# Mutating a minibinder against a phasin domain-containing protein

The target is a phasin domain-containing protein from Paracoccaceae.

Target sequence: MVKKTETKTGMAGVFAVPDDIGLGMVNKMLRPQMAMAQAIIDQHIETLEFLKTRFERDREMLGVLSQTVDPVQAATLWSEFWQRSASDYAMESAKLSTSLQHVTEQAIKSATEESEAIAQAMTGKS

Starting binder: FNKIFKALFLIPEMILAQGFLKYQTELENKAFKALEKAAKKNGSDGSPPLIRQLGFLEEISQKLYKRMQELAREKFEDMFEELRRID

Structure prediction before any mutation:
């Protein structure tokens, strides 16, 4: 017997279920991973928006410095800008950490509840 | 002229951004390891397909990380072109 396994669904293996299994079961198996994937994507969108705001502030500060004649004032503005910039990144890092921790805890909770429901369904069918 | 402004201004921003993106990837990997641990605790290799799909999540996160690095570099280059216009 020399049948080769069809691997049509390498990266999309999450959806490789037999056709005669109900979509309700597939949704229960995939729901925690889909919520986590959505949260990861949403966080990356937030990060892109944060970086966009940072670059807009860089452009604005370059404009301010290009009009500043006094070198002592320019040095002060530059120093204050990067202090504020470091603070912005620290605050965003804390926000990211809190958000990912929350999403991770919810995903673990949902996966645990789903595993228990599946185990009860299998036992009840016996 | 523009090289000096680039060195004093935009390069520090890119250093901060790259550090943040690395931190984000580290946090996401930690989250994926926590999910893997929870999946093993709930059922070994006979468990739900959560463990099989963790590789999918890790790949999405890595591809998004690489895409974000490319977009940050492109935005940096756009800002450099804008500086040349100010001249």
């Amino acid at each position: 017997m020399v049948k080769k396994t069809e691997t049509k669904t390498g990266m999309a293996g999450v959806f490789a279920v037999p056709d005669d299994i109900g979509l309700g079961m597939v949704n229960k198996m995939l729901r925690p991973q889909m919520a986590m994937a959505q949260a990861i994507i949403d966080q990356h969108i937030e990060t892109l928006e944060f970086l966009k705001t940072r670059f807009e502030r860089d452009r604005e500060m370059l404009g301010v410095l290009s009009q500043t004649v006094d070198p002592v004032q320019a040095a002060t503005l530059w120093s204050e800008f990067w202090q504020r910039s470091a603070s912005d990144y620290a605050m965003e890092s804390a926000k990211l950490s809190t958000s990912l921790q929350h999403v991770t805890e919810q995903a673990i909770k949902s996966a645990t509840e789903e595993s228990e429901a599946i185990a009860q369904a299998m036992t009840g069918k016996s | 002229f523009n090289k000096i402004f680039k060195a004093l201004f935009l390069i520090p921003e890119m250093i901060l951004a790259q550090g943040f993106l690395k931190y984000q990837t580290e946090l996401e990997n930690k989250a994926f390891k926590a999910l893997e641990k929870a999946a093993k605790k709930n059922g070994s290799d006979g468990s739900p397909p959560l463990i099989r799909q963790l590789g999918f999540l890790e790949e999405i996160s890595q591809k998004l990380y690489k895409r974000m690095q490319e977009l940050a570099r492109e935005k940096f280059e756009d800002m450099f072109e804008e500086l040349r216009r100010i001249d």

None of these binders has been made or tested; their structures and binding effects are all predictions.

## Phenylalanine 9 to leucine

Predicted affinity improves when phenylalanine 9 becomes leucine. On the binder's first helix, Phe9 lies against target Asp58, Met61, Leu62, Leu65, Trp78, Phe81 and Trp82. Leucine gives up Leu65 and both tryptophans, while binder Phe5 shifts from target Leu62 to Ala74 and Ala75. Perhaps the smaller hydrophobic residue lets this end of the helix settle better. The mutation is carried forward.

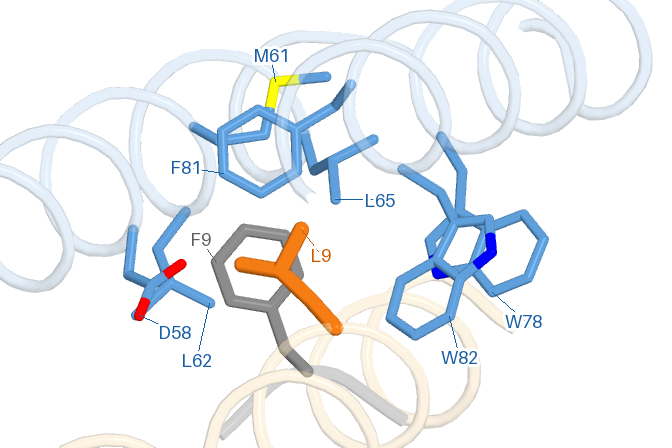
Phenylalanine 9 (gray) to leucine (orange), with target residues including Met61, Trp78 and Phe81 in blue. Throughout, dashed lines are the polar contacts of just the one model drawn; the discussion ignores those that don't recur across predictions.

## Glutamine 24 to asparagine and leucine 50 to valine

The binder with glutamine 24 to asparagine and leucine 50 to valine is expected to bind less tightly than the best design so far. Asn24 keeps the hydrogen bond to target Thr47 but no longer reaches His44 or Leu96. On the second helix, Val50 loses leucine's contact with target Gln33. Either shortening could be responsible, and neither is kept.

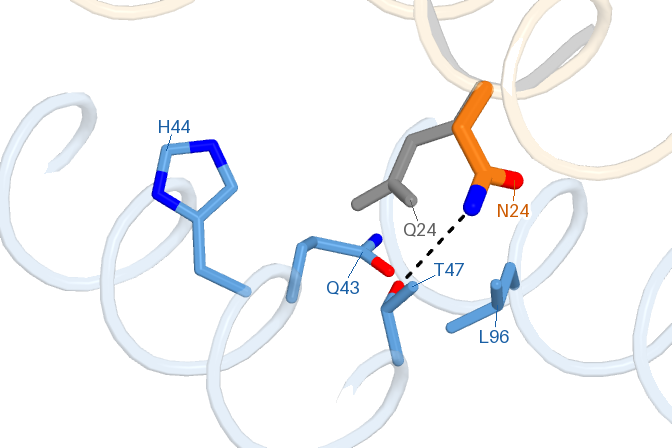
Glutamine 24 to asparagine, beside target His44, Thr47 and Leu96.

## Glutamate 13 to aspartate

For the glutamate 13 to aspartate variant, the modelled interface binds worse. Both acids form a salt bridge with target Arg54, close to the like charge of Asp58. Aspartate, a methylene shorter, loses the hydrogen bond to target Tyr89 and the packing against Phe55, so reach seems to matter as well as charge. Glu13 stays.

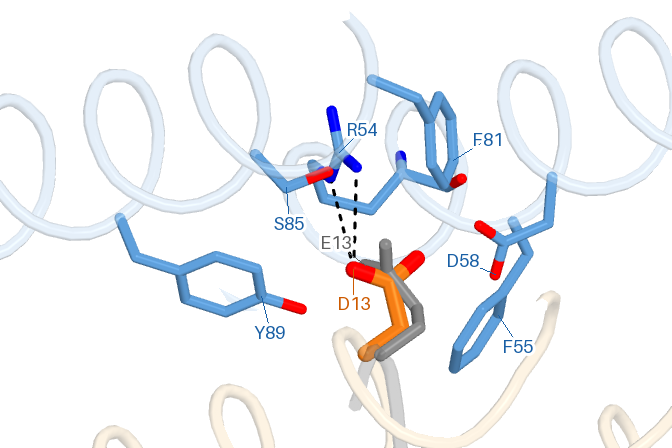
Glutamate 13 to aspartate, among target Arg54, Phe55, Asp58 and Tyr89.

## Leucine 71 to valine

Predicted affinity is essentially unchanged by leucine 71 to valine. This second-helix leucine only grazes target Leu48, and valine makes no lasting contact, so there is probably little to lose. Binder Leu64 picks up target Ile41 without evident benefit, and the mutation is dropped.

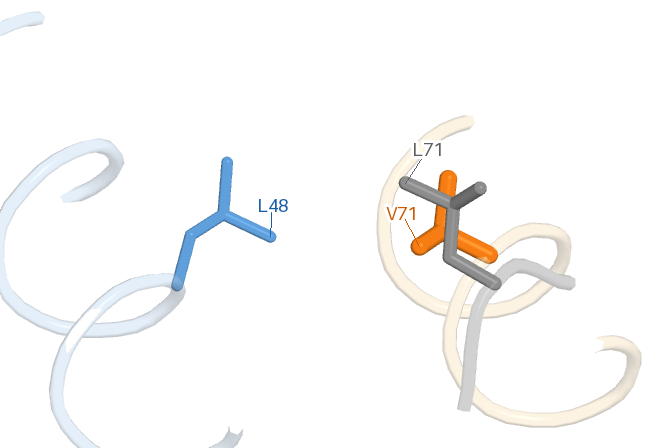
Leucine 71 to valine, near target Leu48.

## Proline 12 to methionine and lysine 75 to glutamate

With proline 12 to methionine and lysine 75 to glutamate, the binder is expected to bind more tightly than the best design so far. Met12 rests on target Trp82, as proline does, but supplies the backbone NH that a helix normally uses. Glu75 keeps lysine's contact with target Phe55 and adds a salt bridge to Arg59, which binder Met79 now touches too. The backbone hydrogen bond with target Trp78 passes from binder Leu8 to Phe5.

A more regular helix and better charge pairing are both plausible, but their contributions cannot be separated. Both mutations are carried forward.

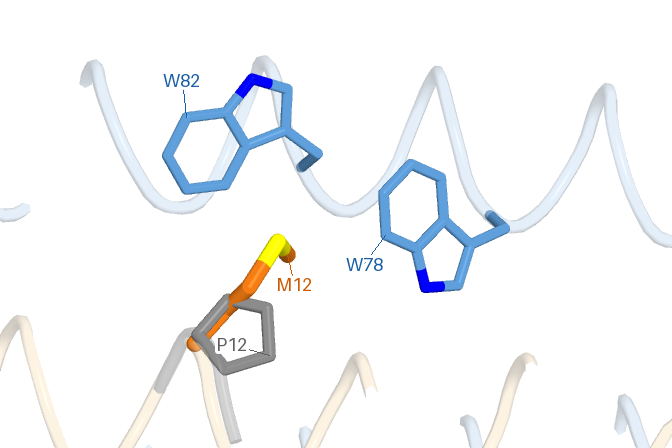
Proline 12 to methionine, beside target Trp78 and Trp82.

## Leucine 8 to lysine and phenylalanine 76 to alanine

For the variant combining leucine 8 to lysine with phenylalanine 76 to alanine, computed binding is worse. Lys8 still lies against target Trp78, whereas Ala76 loses the ring's contact with target Phe55. The cost could come from that missing aromatic packing, from placing a charge beside the tryptophan, or from both. Neither mutation is kept.

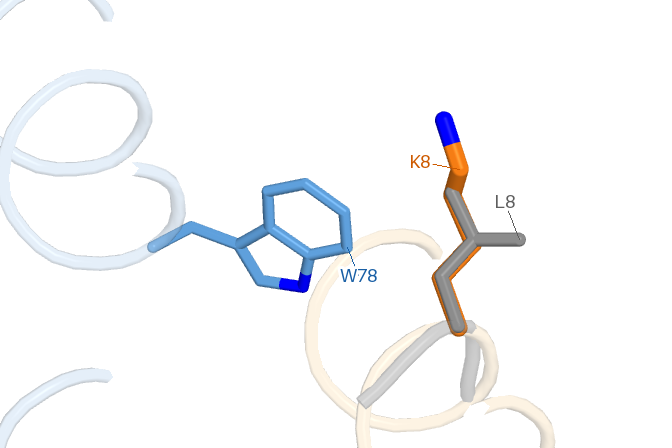
Leucine 8 to lysine, beside target Trp78.

## Glutamine 53 to phenylalanine

Predicted affinity falls after glutamine 53 to phenylalanine. On the second helix, Gln53 meets target Gln33; the ring keeps that contact and extends to Met34 and Ala37. The extra packing does not explain a loss, though a polar partner may suit Gln33 better, and binder Gln24 also slips off target His44. Gln53 stays.

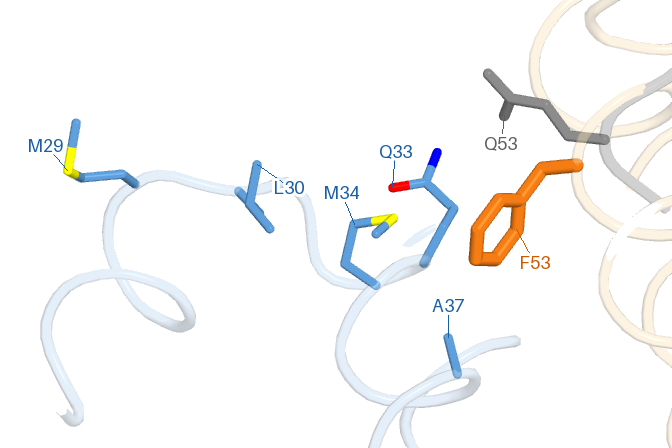
Glutamine 53 to phenylalanine, with target Gln33, Met34 and Ala37.

## Glutamate 13 to tryptophan

The binder with glutamate 13 to tryptophan is expected to bind far less tightly than the best design so far. Of glutamate's target partners, only Phe55 remains: both the Arg54 salt bridge and the Tyr89 hydrogen bond disappear. Binder Phe5 also loses its backbone hydrogen bond to target Trp78, suggesting that the bulky indole unsettles the start of the helix. The mutation is discarded.

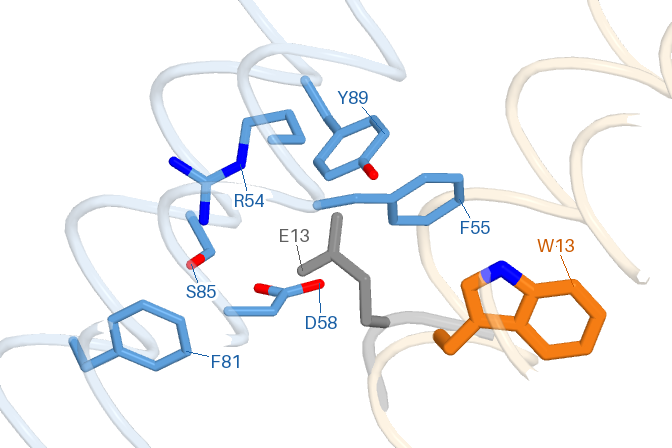
Glutamate 13 to tryptophan, among target Arg54, Phe55, Asp58 and Tyr89.

## Lysine 6 to methionine

For the lysine 6 to methionine variant, the modelled interface binds about the same. Either side chain lies along target Leu62, Leu65 and Ser66, but only lysine hydrogen-bonds to the serine. That bond apparently adds little, or methionine's hydrophobicity makes up for it. Lys6 is retained.

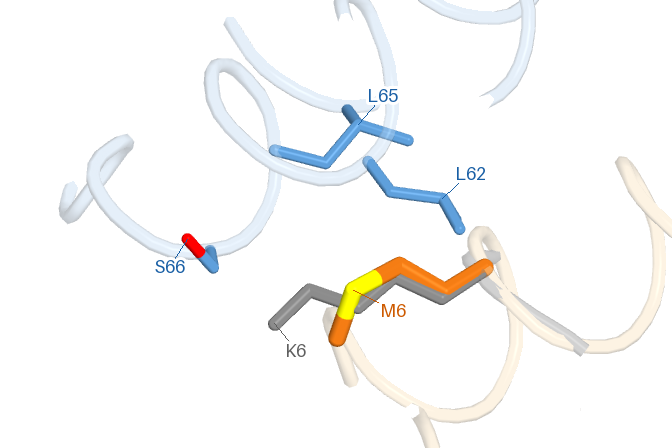
Lysine 6 to methionine, against target Leu62, Leu65 and Ser66.

## Leucine 8 to methionine

Computed affinity hardly moves after leucine 8 to methionine. Both residues lean on target Trp78, and nothing else shifts, which fits an exchange between hydrophobic side chains of similar size. The design keeps Leu8.

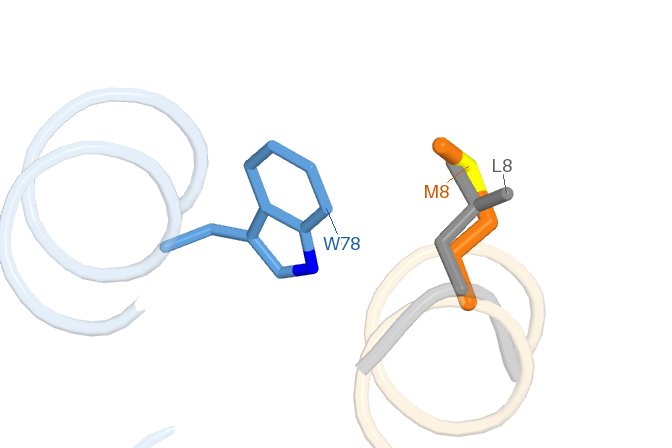
Leucine 8 to methionine, beside target Trp78.

## Leucine 50 to alanine

The binder with leucine 50 to alanine is expected to bind about as tightly as the best design so far. Leucine now only brushes target Gln33, and alanine has similarly faint contact with Met29 and Gln33. This tolerance hints that Asn24 caused the earlier loss when paired with Val50, although neither was examined alone. Leu50 stays.

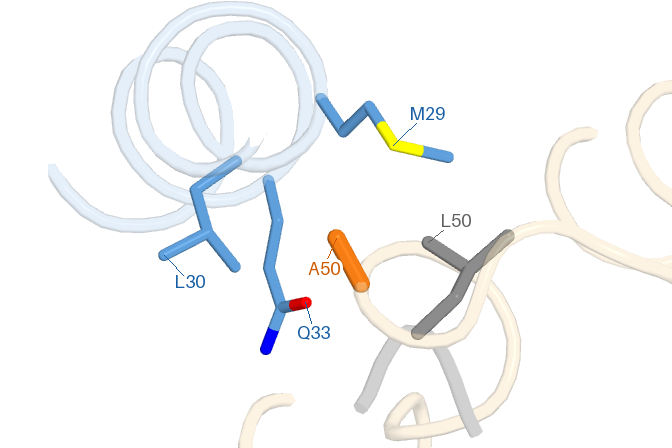
Leucine 50 to alanine, near target Met29, Leu30 and Gln33.

## Leucine 57 to isoleucine

For the leucine 57 to isoleucine variant, predicted binding is worse. Both isomers sit against target Met36 and Ala37, so the local contacts offer no explanation. Branching nearer the backbone may alter how the second helix seats; elsewhere, binder Gln24 loses target His44 while binder Glu28 gains target Ile40. Leu57 is retained.

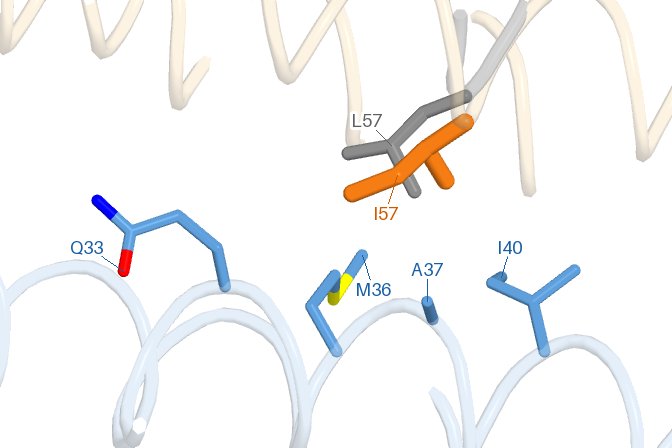
Leucine 57 to isoleucine, with target Gln33, Met36, Ala37 and Ile40.

## Phenylalanine 5 to valine and phenylalanine 32 to arginine

After phenylalanine 5 to valine and phenylalanine 32 to arginine, predicted affinity is reduced. Val5 still touches target Trp78 but loses the backbone hydrogen bond to it, along with the contacts to Ala74 and Ala75. Further along the first helix, Phe32 covers target Ile40, whereas arginine finds no stable partner. Each mutation removes hydrophobic packing, so either could account for the result. Both are dropped.

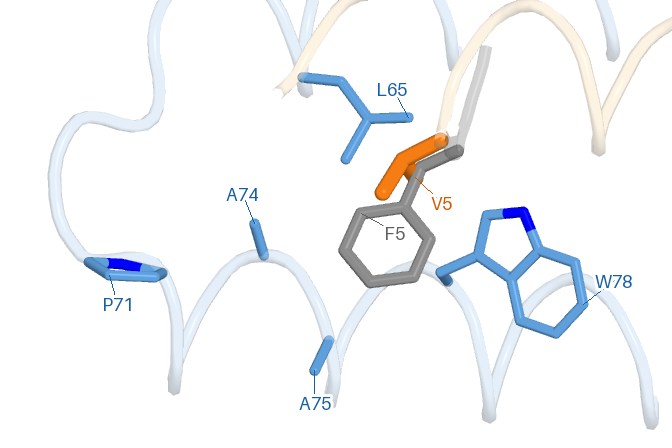
Phenylalanine 5 to valine, beside target Ala74, Ala75 and Trp78.

## Glutamine 53 to leucine

The binder with glutamine 53 to leucine is expected to bind more weakly than the best design so far. Leucine keeps the contact with target Gln33, though binder Leu35 loses target Met36. With both an aromatic and an aliphatic replacement faring worse, the site probably prefers glutamine's polar amide, even without an evident hydrogen bond. Gln53 stays.

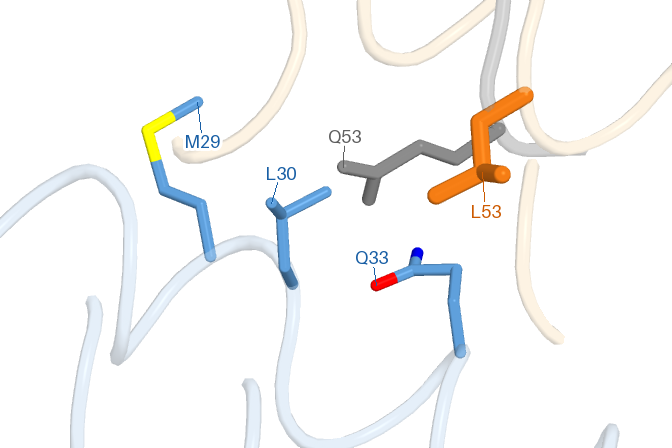
Glutamine 53 to leucine, near target Met29, Leu30 and Gln33.

## Leucine 9 to lysine

For the leucine 9 to lysine variant, the modelled interface binds worse. Lysine preserves the packing with target Met61 and Phe81, and adds a salt bridge to Asp58 and a hydrogen bond to Ser85. However, it also approaches the positive charge of target Arg54. That repulsion, plus the cost of stripping water from an amine among hydrophobic neighbours, likely outweighs the new bonds. Leu9 is retained.

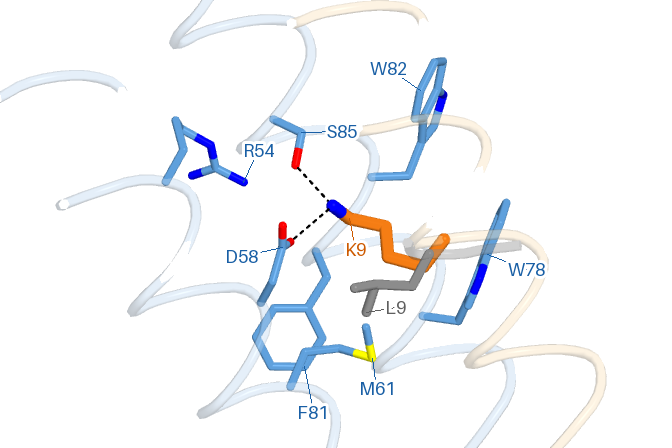
Leucine 9 to lysine, among target Arg54, Asp58, Met61, Phe81 and Ser85.

## Lysine 6 to methionine and leucine 50 to phenylalanine

After lysine 6 to methionine and leucine 50 to phenylalanine, predicted affinity is about the same. Met6 again keeps lysine's packing while giving up the hydrogen bond to target Ser66. Phe50 makes no persistent contact where leucine skims target Gln33, consistent with a peripheral position. Neither mutation is adopted.

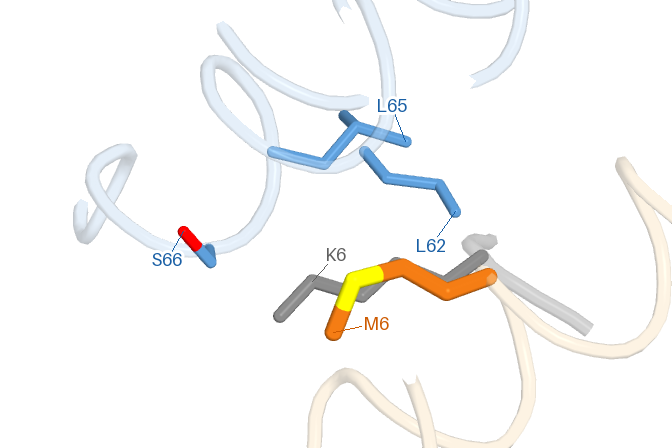
Lysine 6 to methionine, alongside target Leu62, Leu65 and Ser66.

## The final design

The best design overall carries phenylalanine 9 to leucine, proline 12 to methionine and lysine 75 to glutamate. It is predicted to bind far better than the starting binder, and its interface is modelled with confidence.

Final binder: FNKIFKALLLIMEMILAQGFLKYQTELENKAFKALEKAAKKNGSDGSPPLIRQLGFLEEISQKLYKRMQELAREEFEDMFEELRRID

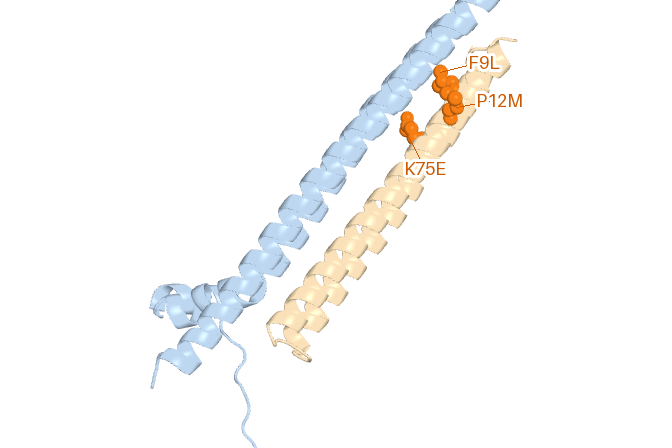
The final complex, with the target pale blue, the binder pale orange and the mutated side chains Leu9, Met12 and Glu75 as orange spheres.

## What this target wants from a binder

The predictions favor two helices presenting a long hydrophobic face with a few well-placed polar groups. Early in the first helix, that means Phe5 against target Ala74, Ala75 and Trp78, leucine or methionine at position 8, and Met12 on target Trp82. At position 9, facing target Met61 and Phe81, leucine is preferred to a larger ring or a positive charge. Glu13 appears to have both the charge and the length to engage target Arg54 and Tyr89. Further along, Gln24 and Glu28 hydrogen-bond to target Thr47 and His44 respectively, and Phe32 covers target Ile40. Binder Phe20 packs broadly, though it, like Glu28, was never varied.

On the second helix, the predictions favor polar Gln53 opposite target Gln33 and Leu57 over target Met36 and Ala37. Binder Phe76 and Met79 meet target Phe55, while binder Glu75 and Glu82 pair with target Arg59. The preferences at binder positions 5, 12, 24, 32, 75 and 76 rest on paired mutations and are less certain.

Binder positions 6, 50 and 71 tolerate some substitution without predicted gain. The changes to avoid are a shorter acid at 13, lysine at 9, hydrophobic residues at 53, isoleucine at 57 and, above all, a bulky aromatic in place of Glu13.